The target is a bacterial YCII-related domain-containing protein: MFIKLIRQFPVIAMIAFMACSVNAENSINPDYDAKRAVNAGADEYGMKRYVIAFLKRGPNRNRSKEEAKALQSAHMANIGRLAEAGKLVLAGPFLEQGDLRGIYIFDVVSIEEAQALTASDPAIKAGSLIMELKPWYGSAALTEMNDLHKVMSKKRM

The starting minibinder is: GRKPTSEEILERFLEFIAKNDYKFEDKQAEFDKFARENYPELTEEEIDDLNDFFFDFEFAVPYNFGFGQRQ

Computed backbone of the complex, before any changes:
Amino acid sequence: MFIKLIRQFPVIAMIAFMACSVNAENSINPDYDAKRAVNAGADEYGMKRYVIAFLKRGPNRNRSKEEAKALQSAHMANIGRLAEAGKLVLAGPFLEQGDLRGIYIFDVVSIEEAQALTASDPAIKAGSLIMELKPWYGSAALTEMNDLHKVMSKKRM
Amino acid sequence: GRKPTSEEILERFLEFIAKNDYKFEDKQAEFDKFARENYPELTEEEIDDLNDFFFDFEFAVPYNFGFGQRQ
Repeated sequence: MFIKLIRQFPVIAMIAFMACSVNAENSINPDYDAKRAVNAGADEYGMKRYVIAFLKRGPNRNRSKEEAKALQSAHMANIGRLAEAGKLVLAGPFLEQGDLRGIYIFDVVSIEEAQALTASDPAIKAGSLIMELKPWYGSAALTEMNDLHKVMSKKRM
Repeated sequence: GRKPTSEEILERFLEFIAKNDYKFEDKQAEFDKFARENYPELTEEEIDDLNDFFFDFEFAVPYNFGFGQRQ
């Protein structure tokens, strides 16, 4: 049945098929940037392995105002260091009130590395936060997220 | 009227602090003041719970930090 249709338009159908094949090869991803993808550690689907951290309210939150400010400052310095090193590539709080407070996404080689980074965090050590870690498969574009955010933010928090 | 949701309160507070960069050296204290002034229907317990949530919102997720060490 399809062979009869091809026979009815042999030259035009063959040219259209070859054009579709050429376009399909060119359209696998004509916007693909191999240097950028390799630099990001992307697989063939533009994806890579991360560790996602779910930040949860910790059990030890009864501190003086001075102690809370000191803890906050130490935690923010640690997170900033991890972001500068390219280890922390995404962060965002949940908007719904509850014990689940936010996420981090770490660009690290293993869950053991993520465990070490979080265990050394002042907020985790003090019991102010708990982090639940899971291996996560996501876009390699996240490796550029911090740089992209800089050009989109008029104000620092 | 209906009681505001925590998301509505938080969104309005974020707009408020975005307008006034130089007023927020202690955003937790500013939140308590904002909540009492704009939502008199809230109890002190409800405000404390929201403040505890906002503490982690603003400072546990430093996505917008410019990698600086300043506070």

All structures and outcomes described here are model predictions rather than experimental results.

## Variant 1: D56L

D56L, in the binder's third helix, is predicted to impair binding. The aspartate forms salt bridges with target R61 and R101, and with leucine no reliable pose emerges. A hydrocarbon side chain probably leaves these arginines short of a compensating charge.

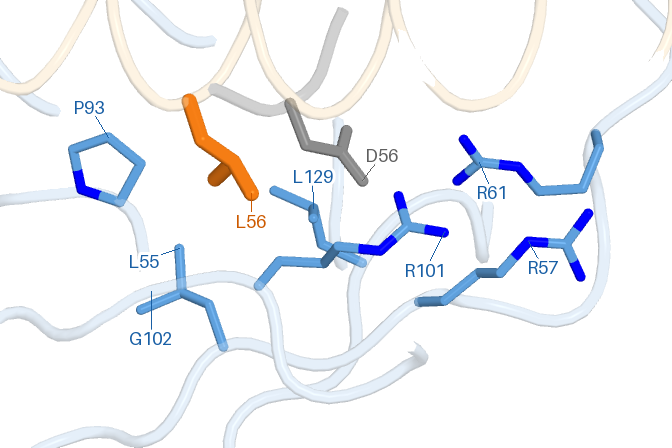
D56L is shown with the old side chain gray, the new one orange, and target residues including R57, R61 and R101 blue. These views use one predicted model apiece and draw its polar contacts as dashes; the discussion ignores those that don't recur across predictions.

## Variant 2: F53S

With F53S, in the same helix, predicted affinity decreases. The phenylalanine lies against target L95, E96, Q97 and R101, whereas the serine variant cannot be placed with confidence. Serine is likely too small and polar to cover this surface.

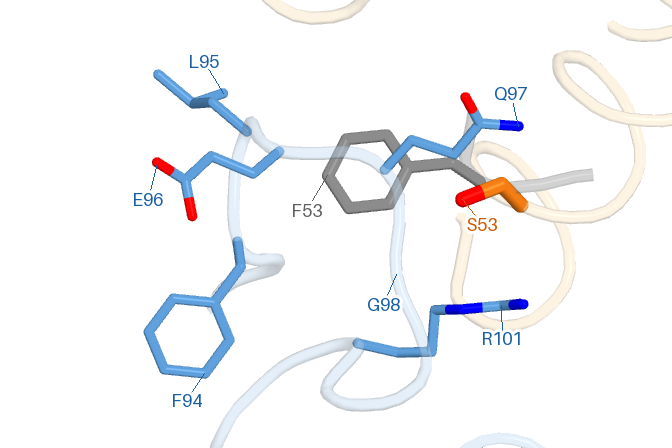
F53S is shown with target L95, E96, Q97 and R101.

## Variant 3: Q69R

Q69R, in the binder's C-terminal loop, comes out ahead in the prediction and gives the new working design. Glutamine grazes target A77, while arginine just reaches target E84. Charge attraction may help, although such faint contacts explain little.

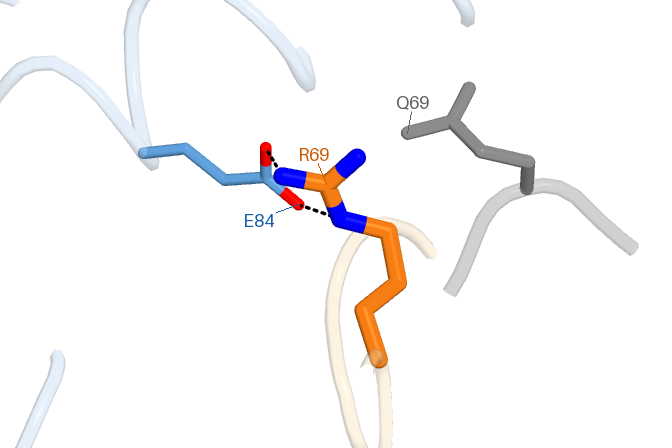
Q69R is shown near target E84, with the old binder laid onto the new pose.

## Variant 4: K27L

The second-helix swap K27L is predicted to be beneficial and is kept. Leucine gives up lysine's hydrogen bond to the backbone of target M157 but still rests against that residue, plausibly a better match for nonpolar methionine. Target Q72 also exchanges binder F55 for F24 and E58 as partners, so the benefit may not be purely local.

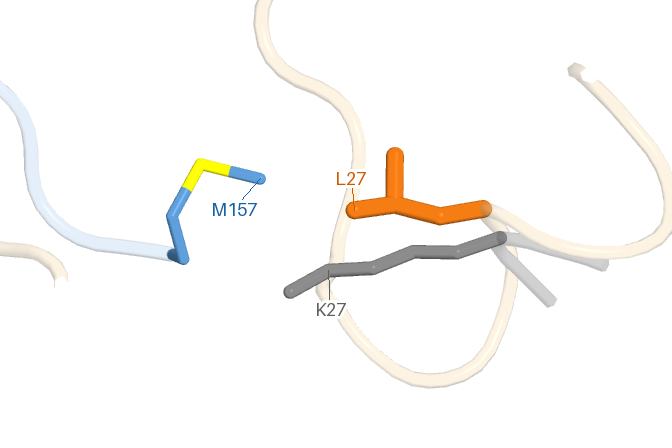
K27L is shown beside target M157.

## Variant 5: N20G and F55E

Together, N20G and F55E are predicted to be neutral, and the working design stays unchanged. In the loop after the first helix, glycine replaces a glancing contact with target K155 by a backbone hydrogen bond. Glutamate trades the ring's packing against target A68 for a salt bridge with R61. Gains and losses may cancel, but the two effects cannot be separated.

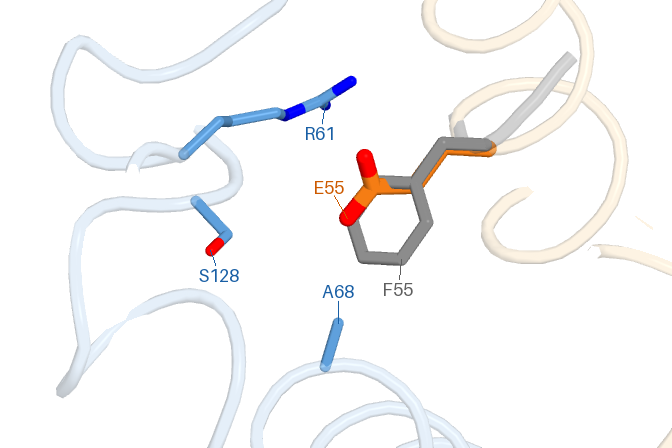
F55E is shown with target R61, A68 and S128.

## Variant 6: E58P

E58P falls far behind in the prediction. The glutamate leans on target Q72 and hydrogen-bonds to it, while the proline variant has no dependable pose. Proline cannot make that bond and, lacking a backbone NH, may also distort the third helix.

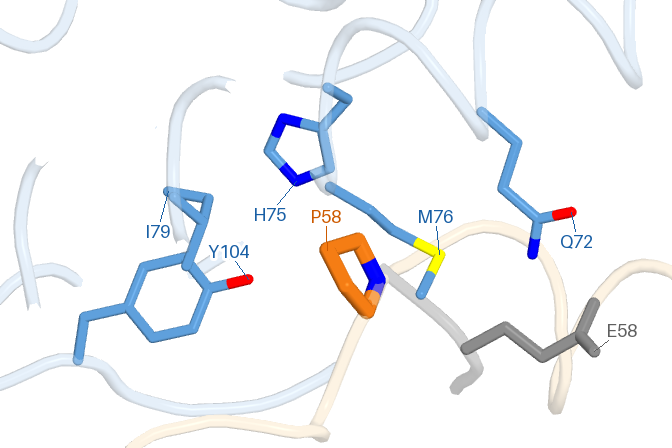
E58P is shown with target Q72, H75 and M76.

## Variant 7: L50T

L50T, also in the third helix, makes a much poorer predicted binder. Leucine only brushes target Q97, yet threonine leaves the pose uncertain. Target contacts do not explain this; a polar, β-branched residue may weaken the helix or the binder's own packing.

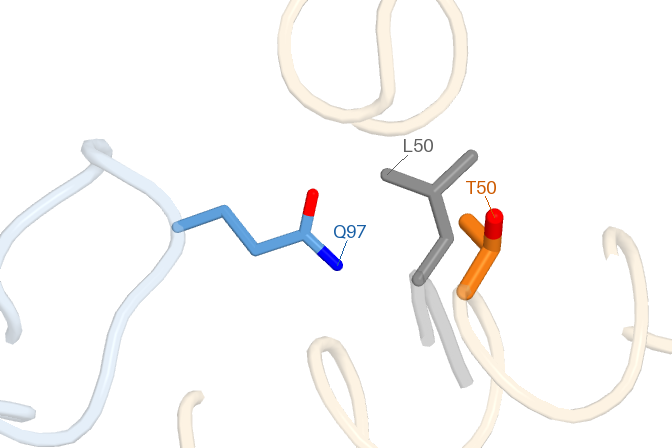
L50T is shown near target Q97.

## Variant 8: L27W

Predicted affinity decreases sharply with L27W. Both side chains meet target M157, but the pose shifts. Despite some new contacts, binder F55 leaves target A68 and binder F59 leaves target L71 and Q72. The indole seems too bulky for the space leucine occupies.

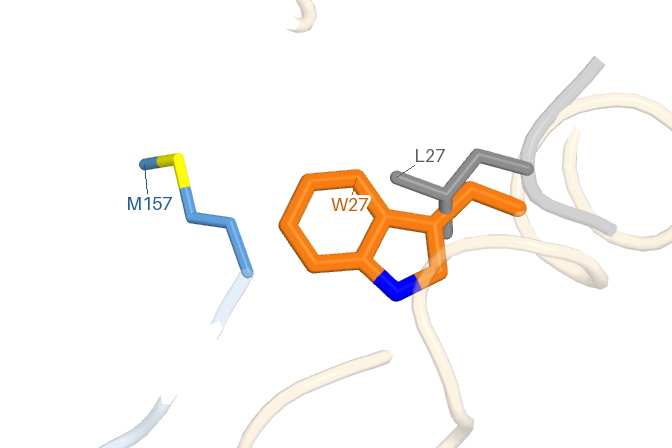
L27W is shown beside target M157.

## Variant 9: P62F

P62F, in the loop after the third helix, is predicted to be deleterious. Proline sits against target A91, whereas phenylalanine contacts M76, and binder N64 loses a hydrogen bond to the backbone of target N146. The loop may need proline's compact, constrained ring to seat well.

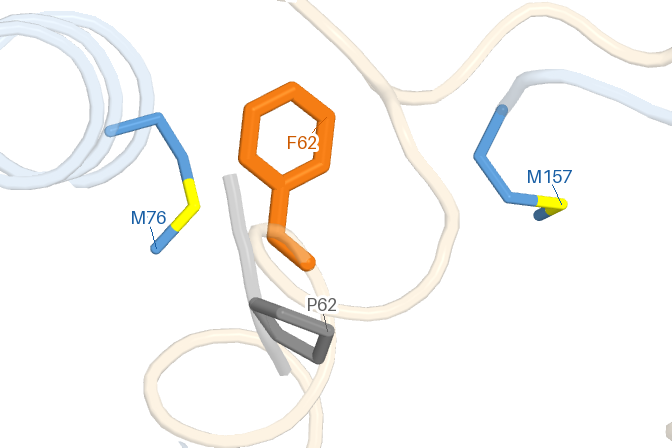
P62F is shown with target M76 and M157, with the old binder laid onto the new pose.

## Variant 10: S6P

S6P is predicted to improve binding and joins the working design. Proline keeps serine's packing against target Q97 but loses its hydrogen bonds to the L95 and Q97 backbone. Elsewhere, binder F55 regains target Q72, while binder D52 loses its salt bridge to target R101. Early in the first helix, proline may steady the backbone enough to outweigh these losses.

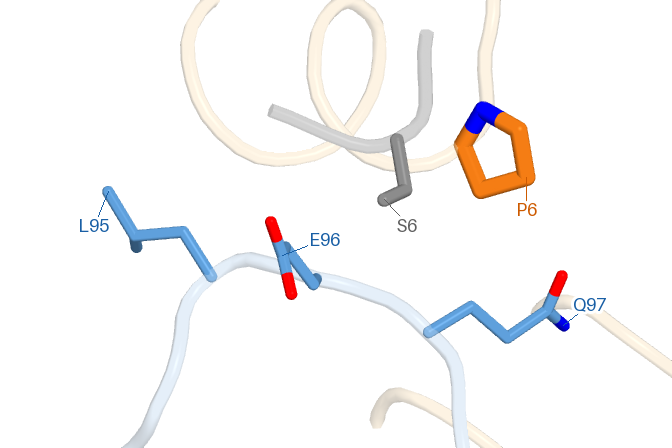
S6P is shown with target L95, E96 and Q97.

## Variant 11: P62S

P62S is predicted to impair binding severely. In the working design, proline rests on target A91 and makes a backbone hydrogen bond to H149; serine retains only a slight touch on A91. As with phenylalanine, the loss suggests that proline's fit and rigidity matter here.

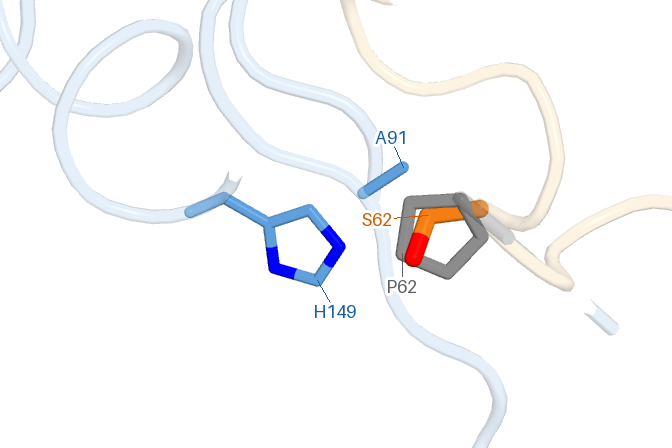
P62S is shown with target A91 and H149.

## Variant 12: P6Q

The P6Q variant comes out far behind in the prediction. Glutamine still lies against target Q97, but binder F53 loses its packing with target E96 and Q97, and binder A60 with target G92. New contacts by binder F59 and Y63 do not compensate. This fits a role for proline in shaping the backbone.

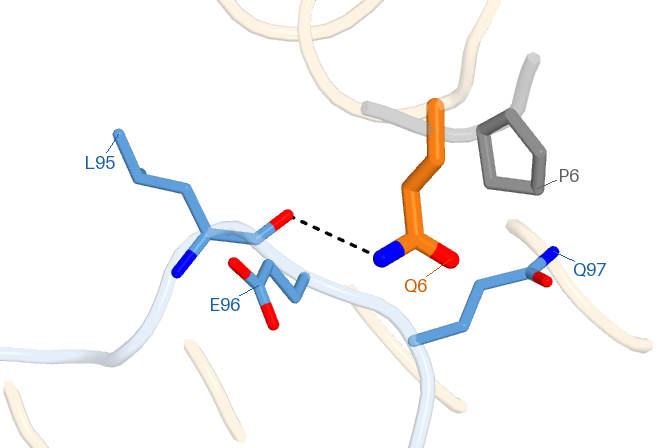
P6Q is shown with target L95, E96 and Q97.

## Variant 13: N64M

The loop swap N64M is predicted to be strongly deleterious. Asparagine scarcely reaches target M157, while methionine settles against H149 and K150. However, binder F24, E25 and A60 lose their packing with target M76, K69 and G92, respectively. The added local contact may come at the expense of the overall fit.

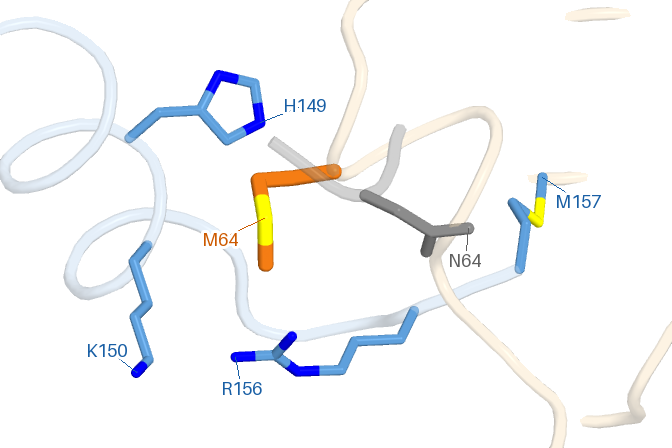
N64M is shown with target H149, K150, R156 and M157.

## Variant 14: N20G and F55Y

With N20G and F55Y, predicted affinity increases, and both swaps are carried forward. Glycine preserves the backbone hydrogen bond to target K155 that asparagine now makes. Tyrosine drops phenylalanine's contact with target R63, keeps those with A68 and Q72, and adds a hydrogen bond to the A68 backbone. A ring bearing a hydroxyl plausibly suits this site, but neither swap can be credited alone.

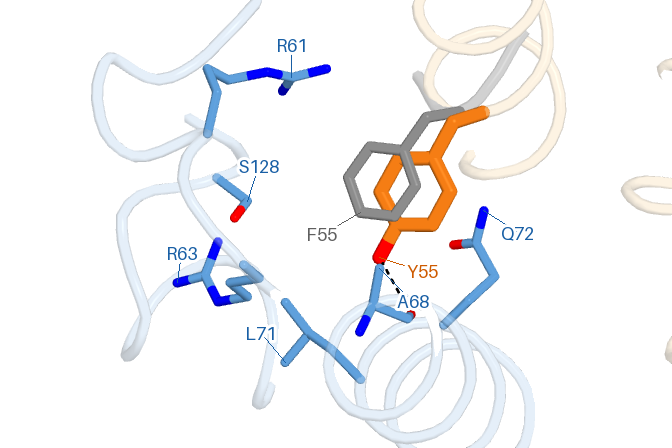
F55Y is shown with target R63, A68 and Q72.

## Variant 15: Y55A

Y55A yields a far poorer predicted binder. Tyrosine's packing and hydrogen bonds at target A68 and Q72 give way to marginal contacts with R63 and Q72. Alanine is probably too short to reach across to the target helix.

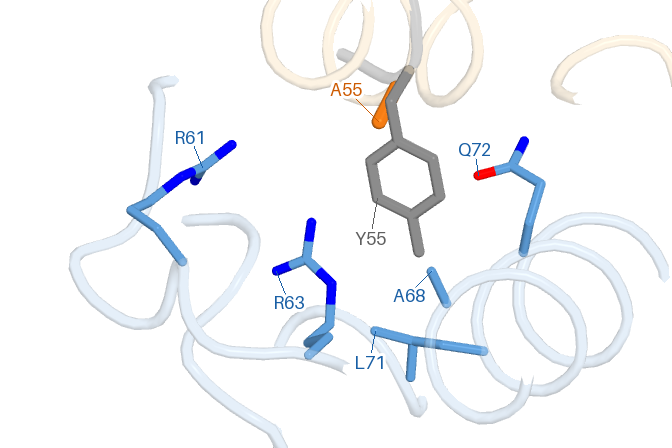
Y55A is shown with target R63, A68 and Q72.

## Variant 16: A29D

A29D, in the second helix, comes out about level in the prediction and is not kept. Alanine has no consistent target partner, while aspartate forms salt bridges with target K65 and K69. Such pairs may gain little when water already solvates the charges well.

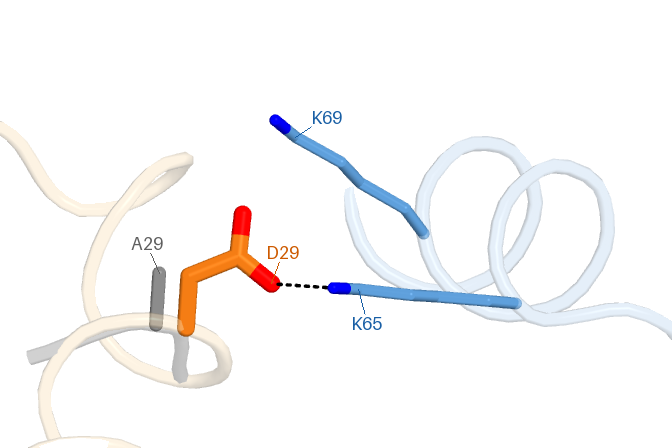
A29D is shown with target K65 and K69.

## The final design and the target's preferences

The best design overall is variant 14, which carries S6P, N20G, K27L, F55Y and Q69R. It is a far better predicted binder than the start, with a confidently modelled interface.

Its sequence is: GRKPTPEEILERFLEFIAKGDYKFEDLQAEFDKFARENYPELTEEEIDDLNDFFYDFEFAVPYNFGFGRRQ

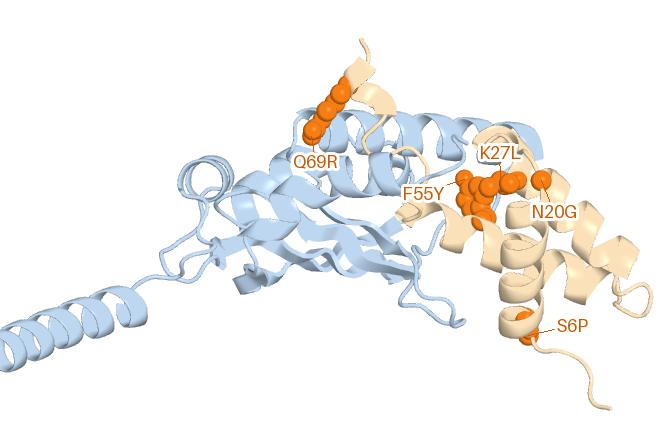
The final complex is shown with the target pale blue, the binder pale orange, and side chains that differ from the start as orange spheres.

The predictions favor a third helix that combines acidic and aromatic side chains. In the final model, binder D52 and D56 pair with target R57 and R61. Among the binder's rings, F53 covers target E96, Q97 and R101, Y55 meets A68 and Q72, F57 rests on P93, and F59 contacts Q72, H75, A123 and L129.

Around this helix, they favor proline at binder position 6 beside target Q97, proline at 62 against target A91, and a medium-sized nonpolar residue at 27 against target M157. The binder's C-terminal loop extends the interface: F65 covers a largely hydrophobic patch around target I79 and L88, and R69 pairs with target D147.

The predictions disfavor removing the binder's charge at 56, shrinking its rings at 53 or 55, and introducing proline at 58, threonine at 50, tryptophan at 27 or methionine at 64. Extra salt bridges or local packing do not by themselves raise predicted affinity, so each swap is best judged by its effect on the whole interface.